# Mutating a minibinder against the bacterial toxin HigB

The target is the bacterial toxin HigB: MIQNFRCKETERLFRRQYSLTLPPSIQRIAQRKLAILDAAEKIEDLRVPPGNRLEKLKGDRQDQYSIRINEQWRICFRWDNGNILDVEIVDYHR

The starting minibinder is: MSAEELFFELIRLAKEFARVVRSPDGDDDEAERLVKRIMRLYVEYVRVNRDDEDDGGDEELFELLALFFFRYEEYRRRRRRKR

The two are predicted to dock like this:
Amino acid sequence: MIQNFRCKETERLFRRQYSLTLPPSIQRIAQRKLAILDAAEKIEDLRVPPGNRLEKLKGDRQDQYSIRINEQWRICFRWDNGNILDVEIVDYHR
Amino acid sequence: MSAEELFFELIRLAKEFARVVRSPDGDDDEAERLVKRIMRLYVEYVRVNRDDEDDGGDEELFELLALFFFRYEEYRRRRRRKR
């Protein structure tokens, strides 16, 4: 279950509100992905469907995972025994 | 119900099912009623949403629900049932 967010725009989309700063083309997909993320009980739940491209991140984010929104955008988060923390929509190609 | 409303309602029901199955006070009859409601709403969702190829939400939702059902059936088997 999602416990908190790193940015207000991600929280707005989780609450199914419109973001003025994120691209309009990703907002509906991101809302659906956030709902699926909130429902996950095990990290392996997020490997399905394969299009999530679940990844464990490296470097400064090595305690984090990501799932794919599209070619450019991902949702990053930390996982702690079913608790989902620091959720953030990130521009993967920045 | 619109496809979007059905999607989020199905996610809500899946979370409720998980809570019932995990609870020590969980009611197997309530769990079974939730499964039946989820199955009926999923059929309706597929019918309403069948032409939305850019969304992909029906495949994502189906795979997630199938995974949840499979895992909770295994969990329930391990908890032992009375004969």

Every structure and every effect on binding described here comes from computation, not from experiment.

## R22H

Relative to the starting design, R22H is predicted to favor complex formation. In binder helix 1, R22 lies against target E41 and forms a salt bridge with it. H22 stays against E41 but forms a hydrogen bond, and binder F68 now reaches E41 too. The compact ring may fit this spot better than the long arginine. This mutant becomes the reference, the best design so far, on which further mutations are made.

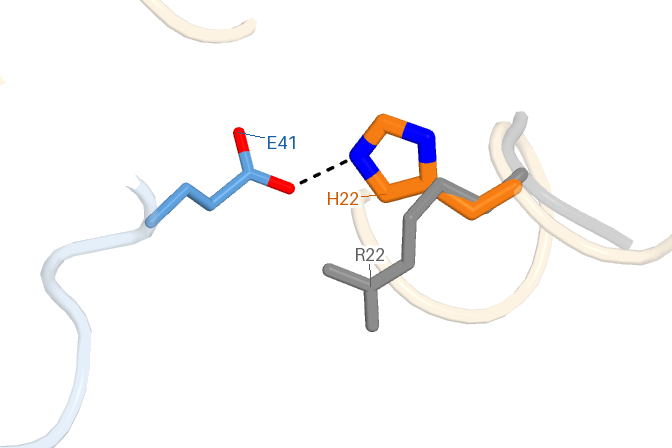
R22H beside target E41, with the old side chain in gray, the new one in orange and the target in blue. In every panel, a dashed line is a polar contact in that particular model; a bond that most other predictions lack is treated as absent in the text.

## E60H

If the binder takes on E60H, its predicted engagement with HigB is about the same. E60, in binder helix 3, rests on target K33, I36 and P49 and pairs with the charge of K33, whereas H60 only grazes target R32. The binder shifts, however, and its E59 and E63 form salt bridges to K33, which may make up for the loss. The reference keeps E60.

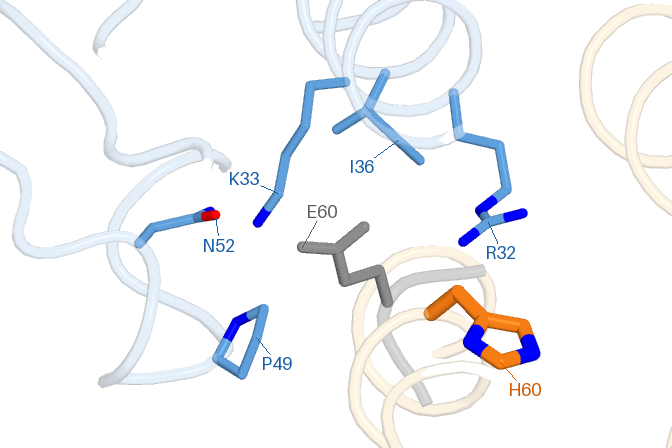
E60H with target R32, K33, I36 and P49.

## I11V

In a word, the prediction for I11V is neutral. Both side chains sit against target A35 from binder helix 1, so the smaller hydrophobic group seems sufficient. Elsewhere, binder E63 gains contact with target P49, while binder H22 and F68 lose their packing against target E41. The mutation is not retained.

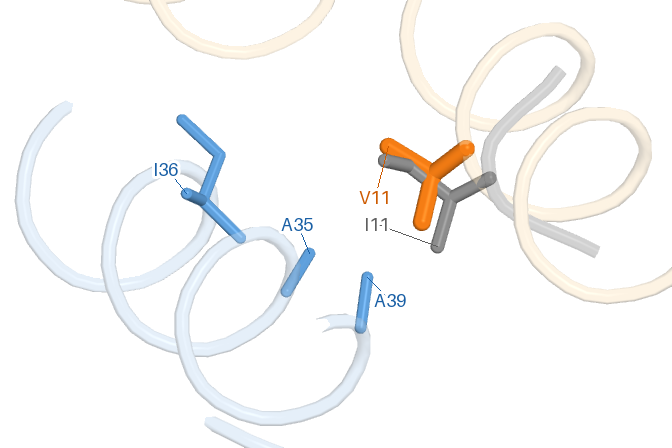
I11V with target A35, I36 and A39.

## I11E

Predicted affinity following I11E turns out far lower. Where binder I11 meets target A35 in the reference, the mutant cannot be placed reliably on HigB at all. A likely reason is the cost of burying a charge against a nonpolar patch that accepts either isoleucine or valine. I11 stays.

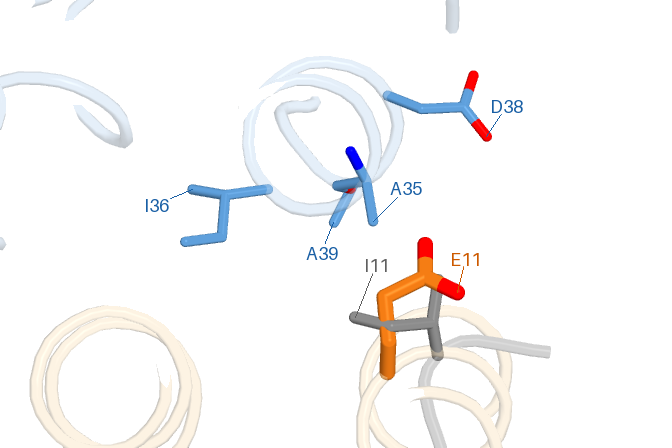
I11E with target A35, I36, D38 and A39.

## R71Q

After R71Q, the computed affinity is much lower. R71, in binder helix 3, forms salt bridges with target E41 and D45, despite the like charge of target K42 nearby. With glutamine, no dependable arrangement of the complex emerges. A shorter, neutral side chain presumably cannot satisfy this acidic patch, and the reference keeps R71.

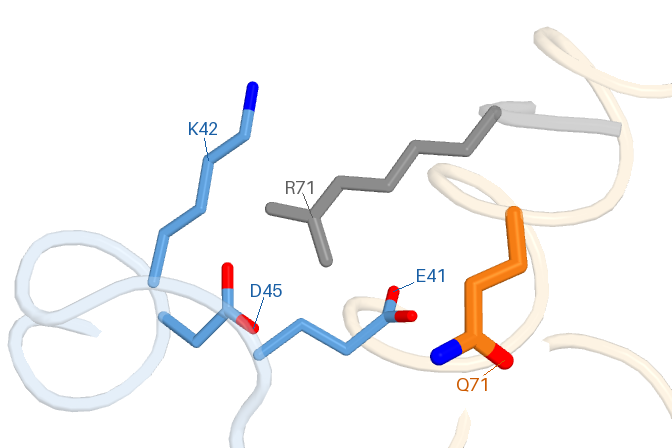
R71Q, overlaid on the reference pose, with target E41, K42 and D45.

## L64Q

With L64Q, the binder is expected to bind far less avidly. L64, in binder helix 3, only brushes target I36 and A39, yet the mutant's position on HigB is uncertain. The polar amide may be poorly suited to these nonpolar neighbors, even where the original contact is light. L64 is retained.

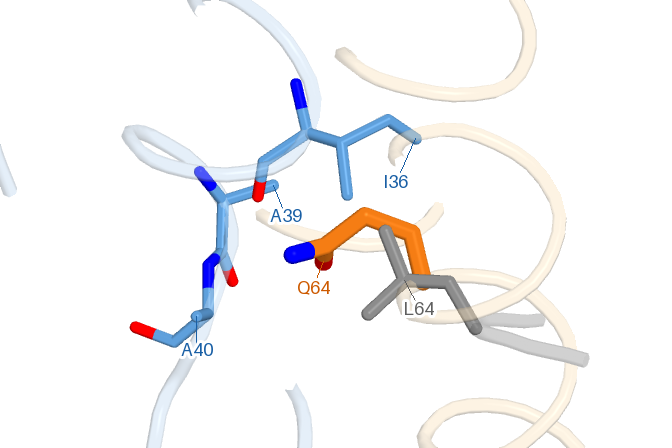
L64Q, overlaid on the reference pose, with target I36, A39 and A40.

## F8L

Relative to the reference, F8L is predicted to strongly disfavor complex formation. The ring of F8, in binder helix 1, spans target R16, Q31 and A35, whereas the mutant yields no trustworthy binding mode. Leucine is also hydrophobic, so the breadth and flatness of the ring probably matter. F8 stays.

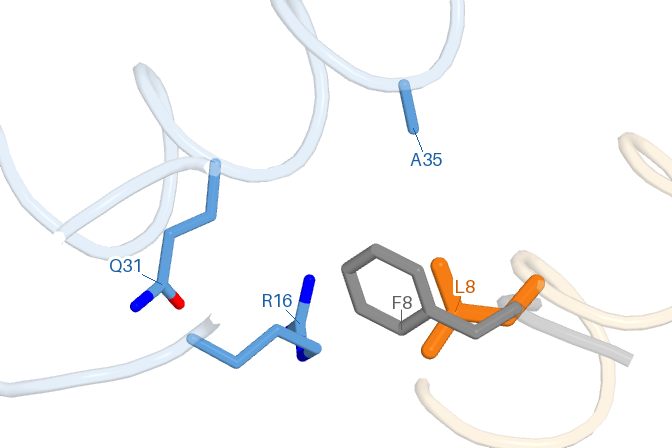
F8L with target R16, Q31 and A35.

## F68M

If the binder takes on F68M, its modelled engagement is enhanced. F68, in binder helix 3, touches target E41, while M68 makes no lasting contact with HigB. Binder L64 now settles against target A39, and binder R71 against target E41. Replacing a rigid ring with a flexible chain may let these neighbors seat more closely. This mutant becomes the reference.

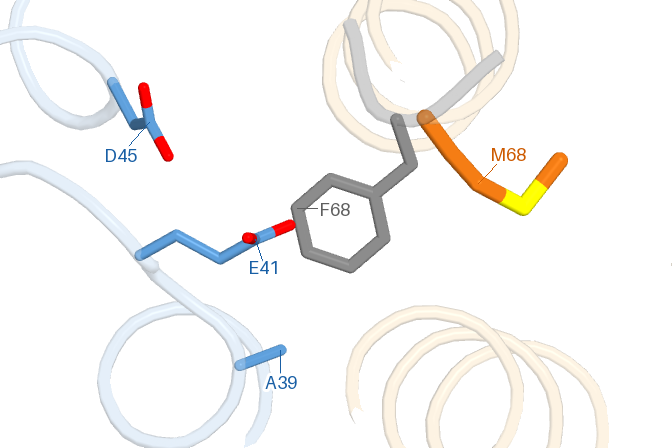
F68M with target A39, E41 and D45.

## E60T

The one-word forecast for E60T is worse. Binder T60 still touches target I36, but gives up the glutamate's contacts with target K33 and P49, including the salt bridge. Unlike in E60H, no other acidic residue takes over K33, which may explain the difference. The reference keeps E60.

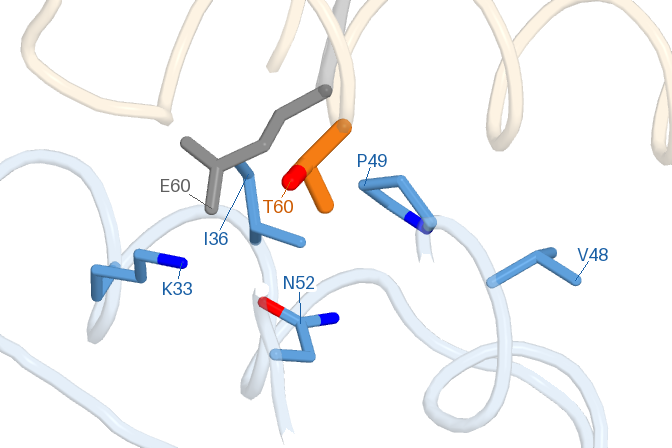
E60T with target K33, I36 and P49.

## E4D

Computed affinity following E4D turns out higher. E4, in binder helix 1, only skims target R16, R28 and Q31 in the reference, whereas D4 forms salt bridges with target R28 and R32. In addition, binder D55 pairs with R28, binder D58 pairs with R32, and binder Y45 hydrogen-bonds to R32.

Since the charge is unchanged, the gain probably comes from geometry: the shorter side chain may hold the arginines where other binder groups can reach them. D4 joins the reference.

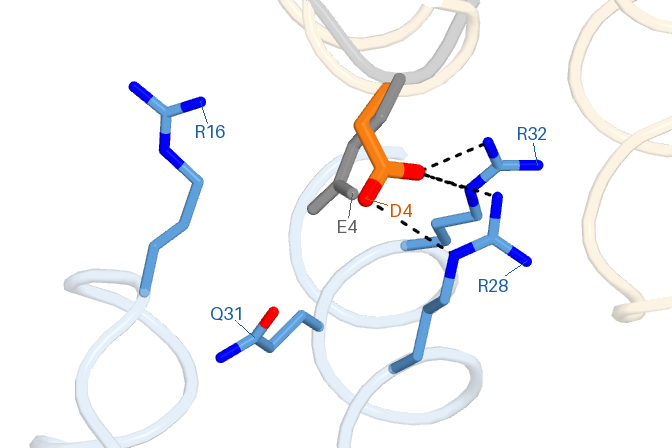
E4D with target R16, R28, Q31 and R32.

## E60Y

After E60Y, the predicted affinity is lower. Binder Y60 covers target I36 and P49, but the salt bridge to target K33 goes unreplaced, as with threonine. The binder also moves, losing the contacts of its I11, H22 and D58 with target I36, E41 and R32, respectively. Aromatic packing apparently does not repay these losses, and E60 stays.

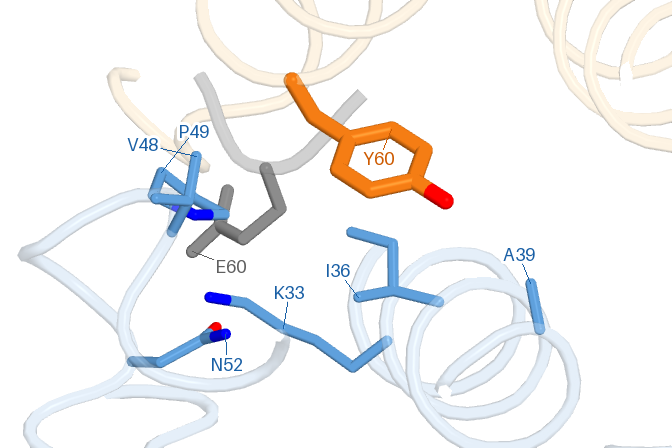
E60Y with target K33, I36, V48 and P49.

## D52E

With D52E, the binder is expected to bind much as before. D52, in a binder loop, has no persistent partner on HigB, while the longer E52 reaches target R28 to form a salt bridge. This may add little because binder D4 and D55 already pair with that arginine. The mutation is not carried forward.

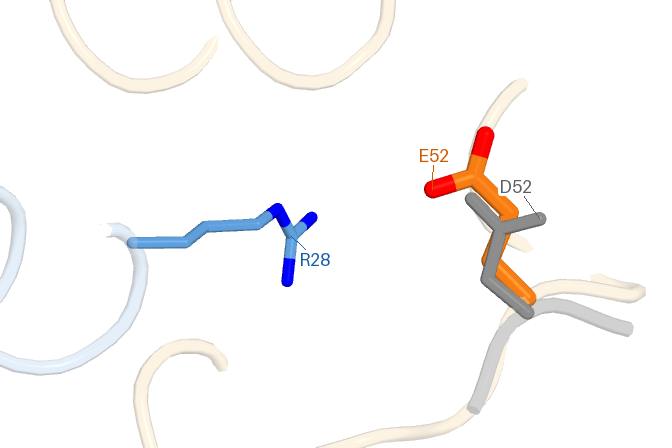
D52E with target R28.

## D4S

Relative to the reference, D4S strongly disfavors the modelled complex. Binder S4 loses the salt bridges to target R28 and R32, and binder Y45 and D58 also let go of R32. That arginine turns instead to binder E60 and the backbone of binder D55, seemingly a poor exchange. This supports the idea that a well-placed carboxylate organizes the network. D4 is kept.

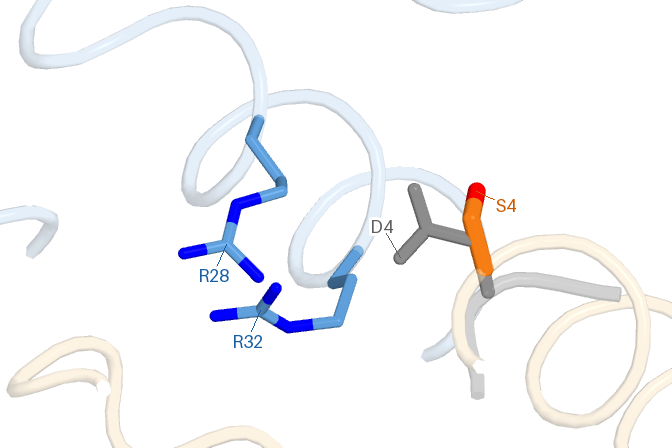
D4S with target R28 and R32.

## L65I

If the binder takes on L65I, its engagement is predicted to improve. Neither side chain at this position in binder helix 3 makes sustained contact with HigB, although binder K15 newly touches target M1. The branched isoleucine might adjust packing within the binder, but the contacts do not establish a cause. This mutant becomes the reference.

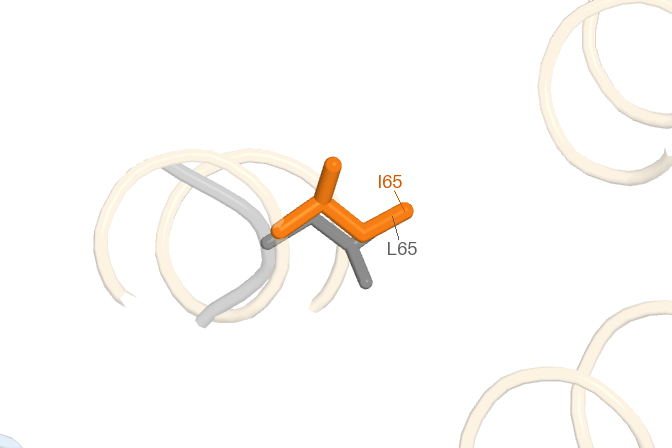
L65I, with no target residue near enough to be drawn.

## L64F

Put briefly, the prediction for L64F is far worse. Binder L64 rests on target A39, and F64 touches both A39 and target I36, while binder K15 loses target M1. The ring may be too bulky for the space. Taken with L64Q, this suggests that the position needs both nonpolar character and moderate size. L64 stays.

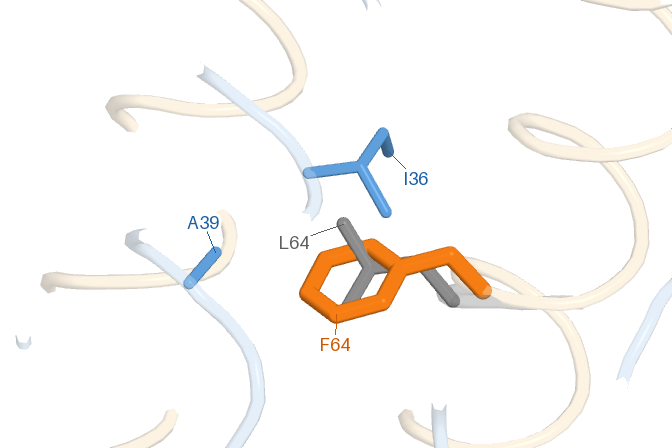
L64F with target I36 and A39.

## D54I

Modelled affinity following D54I turns out much lower. Neither residue at this binder loop position holds a contact with HigB, and the loss of packing between binder K15 and target M1 hardly explains so large an effect. Aspartate may support the loop's shape, or its charge may suit the basic target surface nearby. The reference keeps D54.

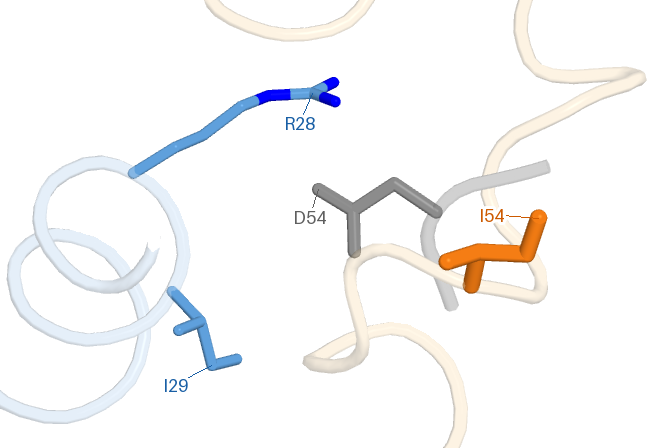
D54I with target R28 and I29.

## The design with E4D, R22H, L65I and F68M

The best design overall carries these four mutations. It has a confidently modelled interface and is predicted to bind far better than the starting minibinder.

Its sequence is: MSADELFFELIRLAKEFARVVHSPDGDDDEAERLVKRIMRLYVEYVRVNRDDEDDGGDEELFELIALMFFRYEEYRRRRRRKR

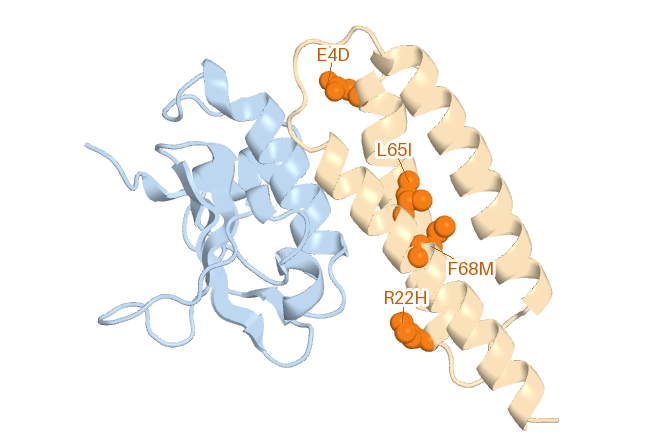
The whole final complex, with HigB in pale blue, the binder in pale orange and the side chains that differ from the start as orange spheres.

## What HigB wants from a binder

The predictions favor a nonpolar center over target A35, I36 and A39, supplied by binder F7, F8, I11 and L64. Among the residues tried, they prefer an aromatic ring at binder position 8, isoleucine or valine at 11, and leucine at 64.

Around this center, they favor complementary charges with the proper reach. Binder position 4 does best with aspartate facing target R28 and R32, and position 71 with arginine facing target E41 and D45. Target K33 appears to need an acidic partner, whether binder E60 or its neighbors. Histidine is preferred to arginine at binder position 22, beside target E41. Methionine at binder position 68 and isoleucine at 65 also help, apparently indirectly.

The predictions argue against putting charged or polar groups in the nonpolar center, shrinking binder F8, enlarging binder L64, or neutralizing binder D4 or R71. They also caution against treating a residue without target contacts as free to change, since isoleucine in place of binder D54 carries a large predicted cost.